# Single edits to a nanobody against an actinomycete carrier domain-containing protein

The target was a carrier domain-containing protein from Actinomycetes.

Target sequence, possibly one domain of the protein: MTGSVTTMIIEILTGKFEIPAEEVSRGTVFDDLAVDSLALLEMSLILEKRLGVSIEEGVLHSQQTIDEAAQVVEGLGAPAATGSAAA

Starting nanobody (VHH) sequence, numbered sequentially: QVQLQESGGGLVQPGGSLRLSCAASGFTISTSLMSWVRQAPGEGREWVSDIIVRIGMTFYADSVKGRFTIARDNVKNTLYLLMDSLKSDDTAVYYCARLKEDGNPFIEDGYHWGQGTQVTVSS

Predicted structure:
């Protein structure tokens, strides 16, 4: 009974970070969106608070795709749903 | 008060189609992350689809991708699940869900839930 972490990351990027939705997809690399290390730290803090997990420094980094970051975060302490997140 | 009311379920033959509706009240879906989740008898809840309604971006579980379509009508404040090519494995109670402000998407208490609508796929 879980939503996709990918969905949450994209909601944060397009909402709080105000990145245009047309620039964002599952395969987009953070560096291509000019999401720097401070922005990734802020995202990590939001995700920690919402998900109840600990995200150590360096776990999210600018060379990841959004989907790769989501998979890493899912691995930190939330059980995956029986189905995988859709593309 | 936030309410979600699903409808449109029923009995259908394999290969058939159904359209589920979720009428929302007490909040505006246009600013919400909305989901469809299903629960087969004796099983846990299985995520089916999400939509970030504000931007119209949609996501699907692998098990339904290419067969199901999530859609919304912001004027009617209603979420839809269009189900095609139904299989017996799709038999379940289907729930509409809204992620709460600051809700944890991995737990039930992170969402507002509807009461569900039964979909039965049987020959």
């Amino acid at each position: 009974m879980t939503g996709s972490v990918t969905t949450m990351i994209i909601e944060i990027l397009t909402g709080k970070f105000e990145i245009p939705a047309e620039e964002v997809s599952r395969g987009t690399v953070f560096d291509d969106l000019a999401v720097d290390s401070l922005a990734l730290l802020e995202m990590s803090l939001i995700l920690e608070k919402r998900l109840g997990v600990s995200i150590e420094e360096g776990v999210l980094h600018s060379q990841q795709t959004i989907d790769e970051a989501a998979q890493v975060v899912e691995g930190l302490g939330a059980p995956a749903a029986t189905g995988s997140a859709a593309a | 008060q936030v309410q979600l009311q699903e409808s449109g379920g029923g009995l259908v033959q394999p290969g058939g189609s159904l359209r589920l509706s979720c009428a929302a009240s007490g909040f505006t879906i246009s600013t919400s992350l909305m989901s469809w989740v299903r629960q087969a008898p004796g099983e846990g809840r299985e995520w089916v689809s999400d939509i970030i309604v504000r931007i119209g971006m949609t996501f699907y579980a692998d098990s339904v991708k290419g067969r199901f379509t999530i859609a919304r009508d912001n004027v009617k404040n209603t979420l839809y699940l269009l189900m095609d090519s139904l299989k017996s494995d799709d038999t379940a109670v289907y729930y509409c869900a809204r992620l709460k402000e600051d809700g944890n998407p991995f737990i039930e208490d992170g969402y507002h839930w509807g009461q569900g609508t039964q979909v039965t796929v049987s020959s």

All structures and binding outcomes were computational predictions, not measurements.

## 1. I52V

I52V, in CDR2, was predicted to weaken binding. The isoleucine had rested against target residues T7, I10 and E11. Valine, one carbon shorter, kept T7 and E11 but no longer reached I10. The lost hydrophobic contact probably mattered more than a new one between binder F59 and target R26. The starting design remained the template, the best design so far and the basis for the next mutant.

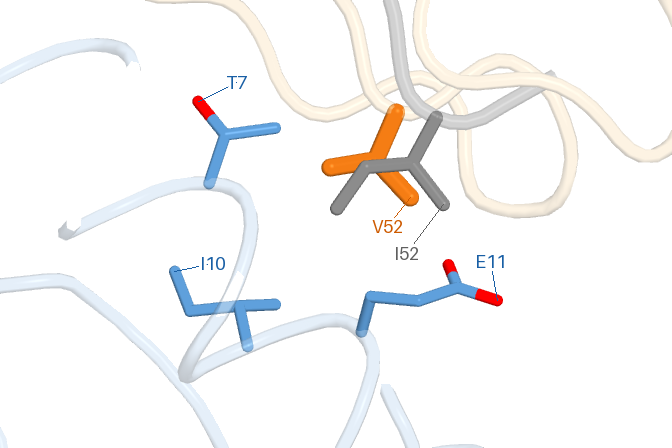
I52V with target T7, I10 and E11, showing the old side chain in gray, the new one in orange and the target residues in blue. These views use one predicted model apiece and draw its polar contacts as dashes; the discussion ignores those that don't recur across predictions.

## 2. L99S

The CDR3 edit L99S left computed binding about the same. The leucine had only grazed target M8, and the small, polar serine made no consistent contact with the target. The leucine's bulk therefore seemed to contribute little, and the template was unchanged.

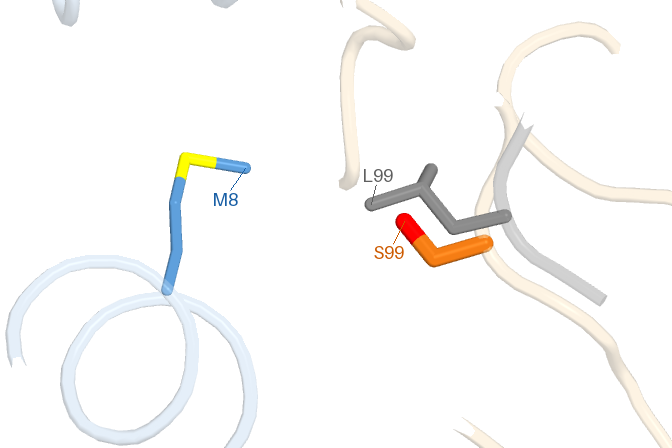
L99S with target M8.

## 3. F106Q

Computed binding went up sharply with F106Q in CDR3. The phenylalanine had packed against target V5, L51 and A78, whereas the glutamine lay against V5 and E74. The binder shifted on the target, and its D50 gained a hydrogen bond to target S4, while binder M57 and P105 picked up target A21 and V5, respectively. A flexible, polar side chain may suit a site next to a glutamate better than an aromatic ring does, although the benefit could also have come from the new seating. This mutant became the template.

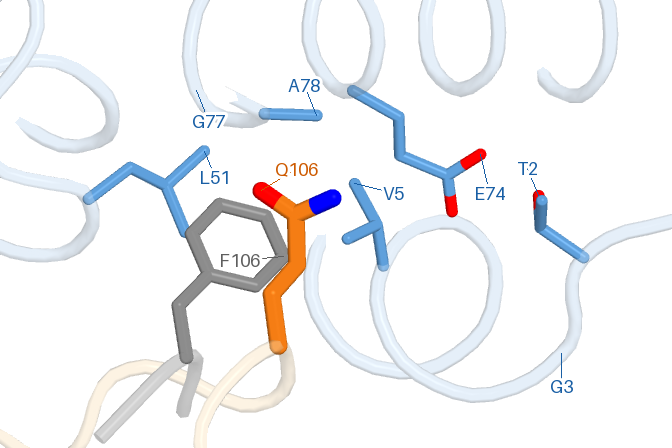
F106Q with target residues including V5, L51, E74 and A78.

## 4. P105H

At the neighboring CDR3 position, P105H was expected to hurt binding. The proline had nestled among target S4, V5, M8 and L51. In a shifted pose, the histidine hydrogen-bonded to the backbone of target R50 and touched R50, L51 and G52, while binder Y111 and W113 reached target A81. However, binder R54 lost its salt bridge to target E11, and binder N104 lost its hydrogen bond and packing with target L51. The compact proline ring probably fitted better between the two target helices, and it was retained.

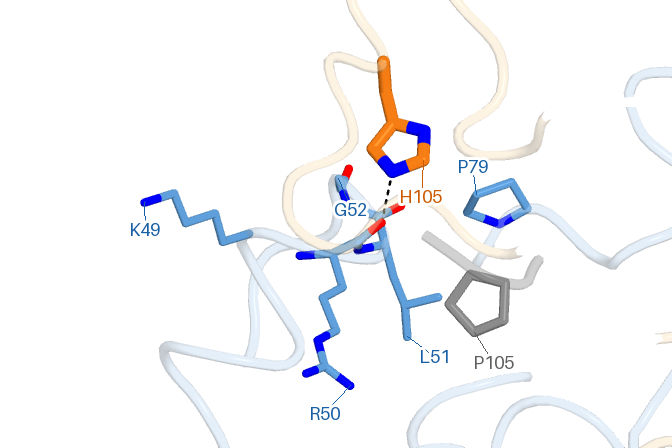
P105H with target residues including R50, L51 and G52, the old binder superimposed on the new pose.

## 5. D109W

D109W, also in CDR3, was predicted to weaken binding greatly and was dropped. Neither the aspartate nor the tryptophan held a stable contact with the target, yet the binder moved. Its N104 lost both the hydrogen bond and the packing with target L51, and its P105 left target S4, although its L33 gained target E11. Direct contacts at position 109 did not explain the result; replacing a small charged residue with a bulky aromatic one may have reshaped the loop.

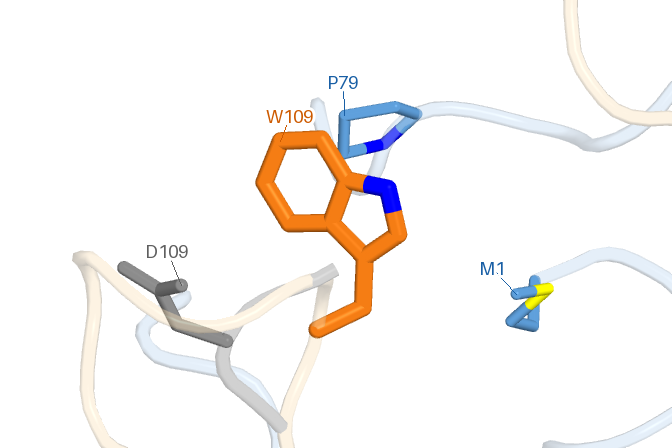
D109W with target M1 and P79, the old binder superimposed on the new pose.

## 6. D102N

D102N in CDR3 made no appreciable difference to predicted binding. Aspartate and its neutral counterpart asparagine each only brushed target R50, which suggested that the negative charge gained little from the nearby arginine. The template kept D102.

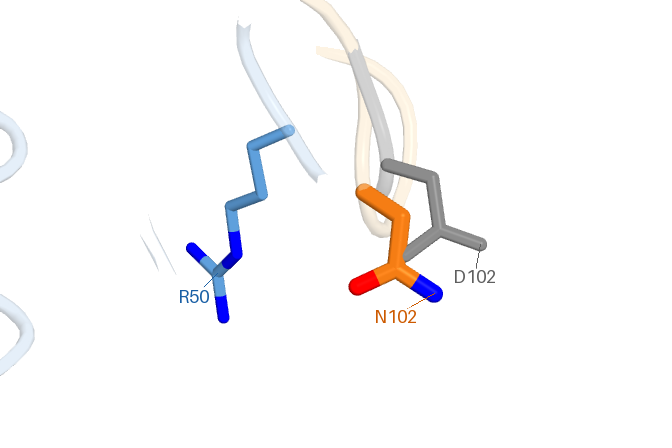
D102N with target R50.

## 7. L33Y

With L33Y in CDR1, computed binding went down steeply. The leucine had contacted target T7 and M8, but the tyrosine kept only T7. As the pose changed, binder D50 lost its hydrogen bond and packing with T7, and the binder's framework residue W47 came away from target G3. The larger, rigid ring probably could not be accommodated without displacing its neighbors from the target helix. The edit was discarded.

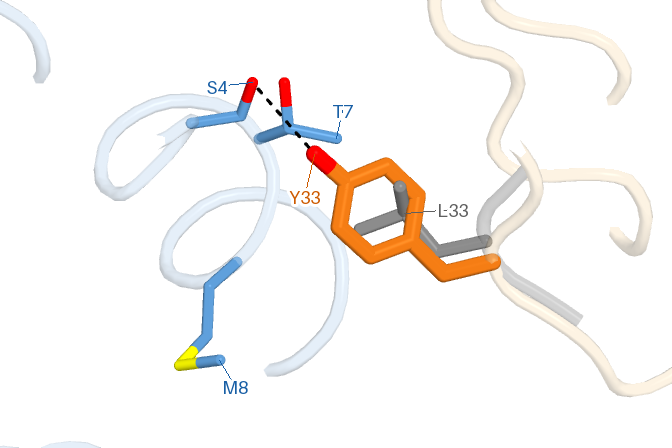
L33Y with target S4, T7 and M8.

## 8. G103Q

The CDR3 edit G103Q was expected to hurt binding and was not carried forward. The glycine had made marginal contact with target R50, and the glutamine was similarly tenuous against M8 and R50. Binder D102 gained a salt bridge to R50, but binder Q106 lost its contact with target E74. Glycine allows backbone conformations that other residues disfavor, and the loop may have relied on that freedom.

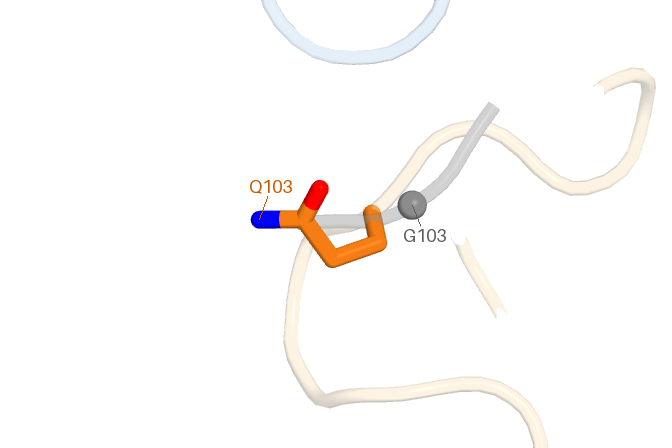
G103Q, with no target residue near enough to be drawn.

## 9. I52V

Repeated on the template carrying F106Q, I52V was predicted to weaken binding severely. The isoleucine had again spanned target T7, I10 and E11, but this time the valine kept only E11. Binder F59 once more picked up target R26. Together, the two valine mutants suggested that this CDR2 position needed the reach of isoleucine to cover the helix face. I52 stayed in place.

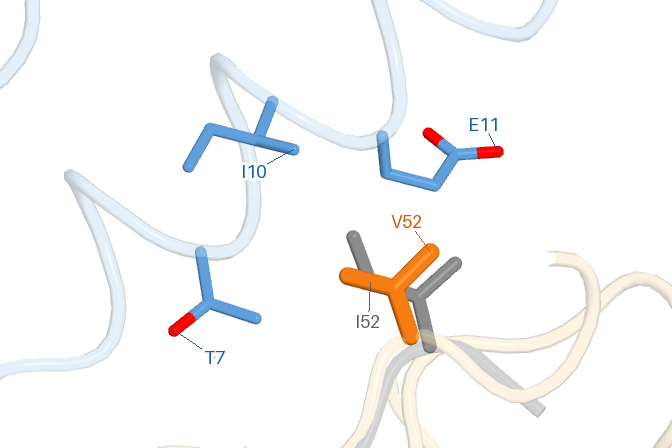
I52V with target T7, I10 and E11.

## 10. I55R

Computed binding fell markedly with I55R in CDR2. The isoleucine had lain against target T14 and A21. The arginine kept T14 and added a hydrogen bond to its backbone, but gave up A21. The adjacent binder residue, R54, lost its salt bridge to target E11 and its hydrogen bonds to the E11 backbone and the T14 side chain. A second long, positive side chain probably disturbed R54 while suiting the small nonpolar patch poorly. The template was unchanged.

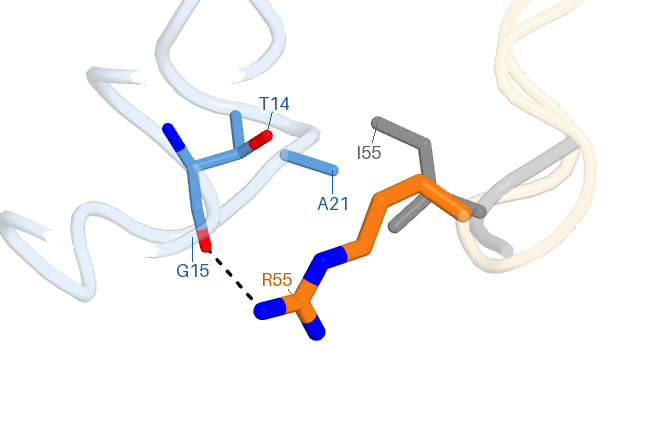
I55R with target T14, G15 and A21.

## 11. M57I

M57I, another CDR2 edit, lowered computed binding. The methionine had touched both target I10 and A21, whereas the isoleucine touched only A21, and binder F59 gained target R26. Both side chains are hydrophobic, so shape was the likelier cause, with the longer, unbranched methionine better able to reach I10. M57 was retained.

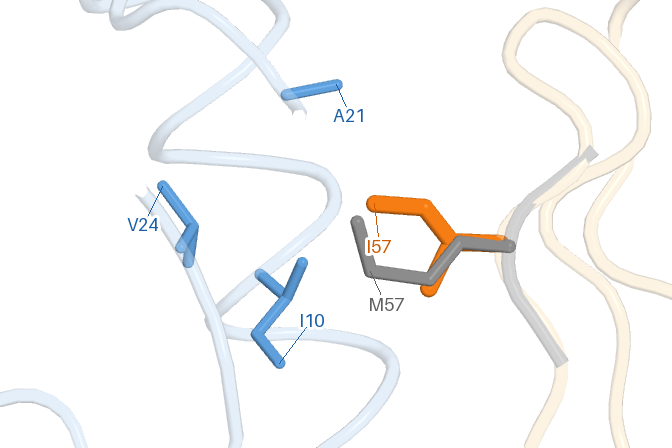
M57I with target I10, A21 and V24.

## 12. S35W

S35W in CDR1 was predicted to strengthen binding. The serine had scarcely reached target S4, while the tryptophan packed against M1, S4 and T7, apparently filling unused space with its broad ring. Binder L33 gained contact with target E11, and the backbones of binder K100 and E101 formed hydrogen bonds to target R50. These gains seemed to outweigh the loss of hydrogen bonds from binder D50 and Y111 to target S4, and of contact between binder P105 and target V5. This mutant, F106Q+S35W, became the template.

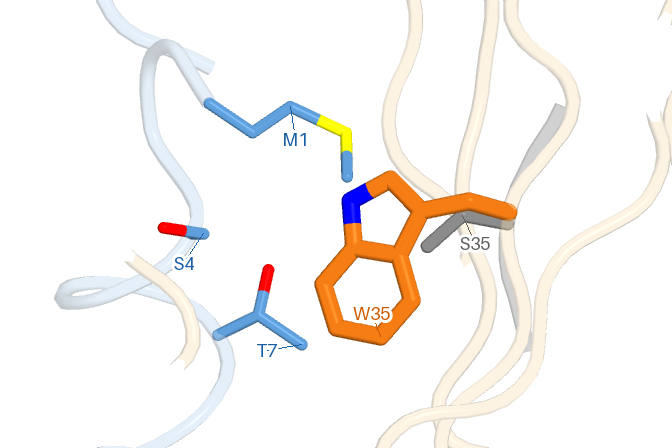
S35W with target M1, S4 and T7.

## 13. N104P

N104P in CDR3 was expected to hurt binding badly. The asparagine had packed against target L51 and hydrogen-bonded to its backbone, whereas the proline made no lasting contact. The pose shifted, and binder K100 and E101 lost their backbone hydrogen bonds to target R50. Binder L33 traded target E11 for M8, and binder L99 settled against R50. Proline cannot donate a hydrogen bond and restricts the backbone, so it probably both removed an anchor and distorted the loop. The edit was rejected.

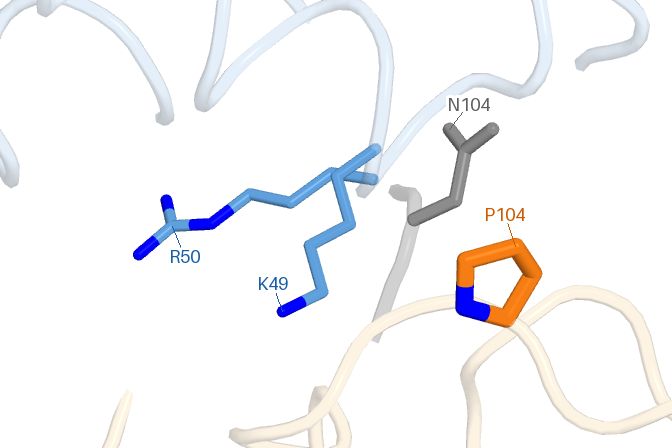
N104P with target K49 and R50, the old binder superimposed on the new pose.

## 14. R54Y

The CDR2 edit R54Y caused a large drop in computed binding. The arginine had formed a salt bridge with target E11 and hydrogen bonds to the T14 side chain and the backbones of E11 and T14. The tyrosine held no steady contact, and the only gain was binder F59 against target R26. Lacking the positive charge and multiple hydrogen-bond donors of arginine, tyrosine was presumably unable to sustain this network. The template kept R54.

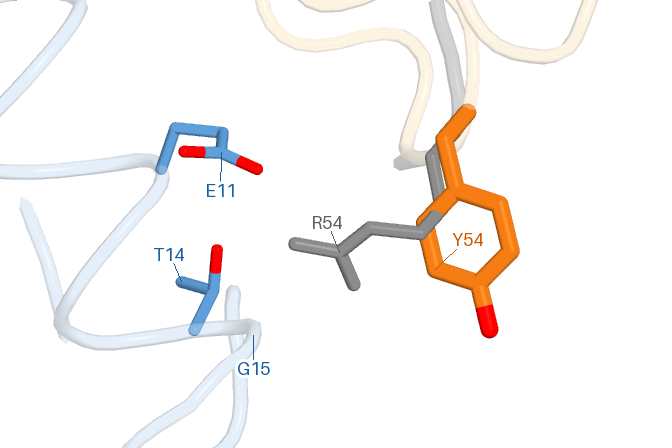
R54Y with target E11, T14 and G15.

## 15. M57W

Computed binding went down with M57W in CDR2. In this template the methionine had contacted target I10. The tryptophan kept I10 and added T7, and binder F59 again reached target R26, so the contacts did not account for the decline. Taken with M57I, the result suggested that a slender, flexible side chain fitted here better than a branched or bulky one. The edit was not kept.

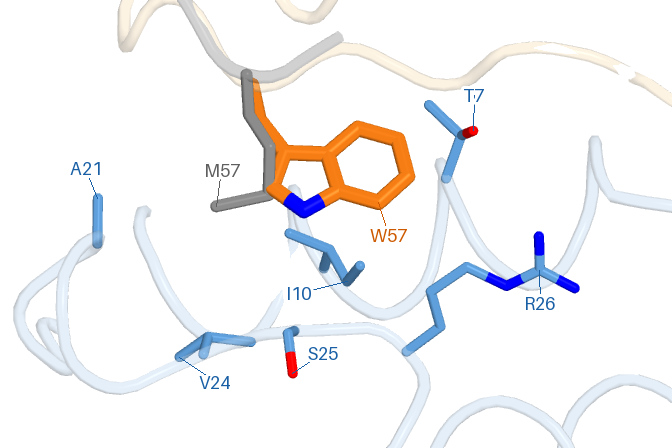
M57W with target residues including T7, I10, A21 and R26.

## 16. L99V

L99V in CDR3 was predicted to weaken binding substantially. The leucine had only skimmed target R50, while the valine packed against target M8. However, the binder shifted, and its K100 and E101 lost their backbone hydrogen bonds to R50. Because serine had been tolerated here, smaller size alone was an unlikely cause. Valine's branching next to the backbone may have redirected the loop, although serine had been tested on an earlier template without those hydrogen bonds. The template was unchanged.

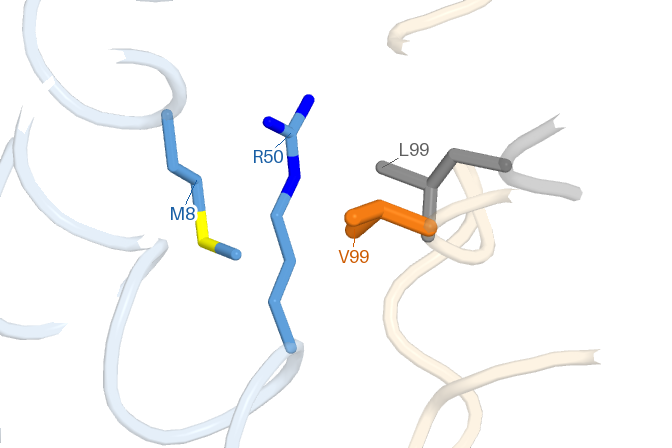
L99V with target M8 and R50.

## The best design and what the predictions favored

The best design was F106Q+S35W. It was predicted to bind far more strongly than the starting nanobody, and its interface was modelled with confidence.

Final sequence: QVQLQESGGGLVQPGGSLRLSCAASGFTISTSLMWWVRQAPGEGREWVSDIIVRIGMTFYADSVKGRFTIARDNVKNTLYLLMDSLKSDDTAVYYCARLKEDGNPQIEDGYHWGQGTQVTVSS

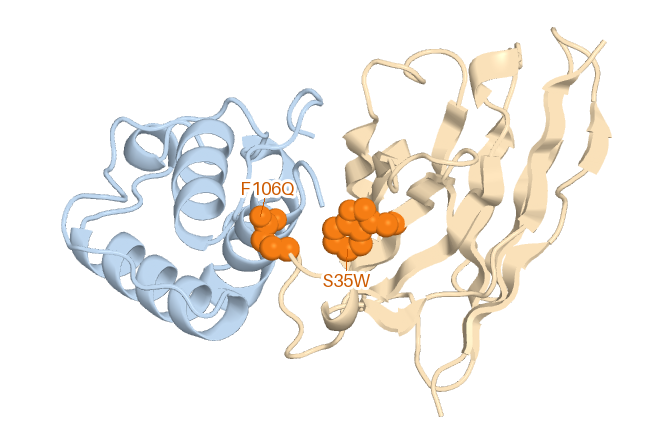
The whole final complex, with the target in pale blue, the binder in pale orange and the side chains changed by F106Q+S35W as orange spheres.

Along the target's first helix, the predictions favored closely fitted nonpolar side chains supported by polar anchors. Binder position 35 benefited from a large aromatic ring against target M1, S4 and T7, whereas position 33 preferred leucine to tyrosine. In CDR2, the preferences were isoleucine at 52 over target T7, I10 and E11, isoleucine at 55 over T14 and A21, and flexible methionine at 57 against I10. Binder R54 supplied the charge and hydrogen bonds for target E11 and T14, and binder D50, which was never edited, hydrogen-bonded to target T7.

In CDR3, the predictions favored a loop that presented its backbone to target R50. That loop had glycine at 103, asparagine at 104 to bond with the backbone of target L51, compact proline at 105 between the helices, and glutamine rather than phenylalanine at 106 beside target V5. Serine at 99 and asparagine at 102 were tolerated in the templates tested, without benefit.

The predictions argued against shortening binder I52, replacing R54 with tyrosine or placing a second arginine at 55, and putting a branched or bulky residue at 57. They also disfavored edits likely to reshape CDR3, even at positions such as 99 and 109 that hardly met the target. New contacts alone were a poor guide, since many mutants gained one while computed binding went down.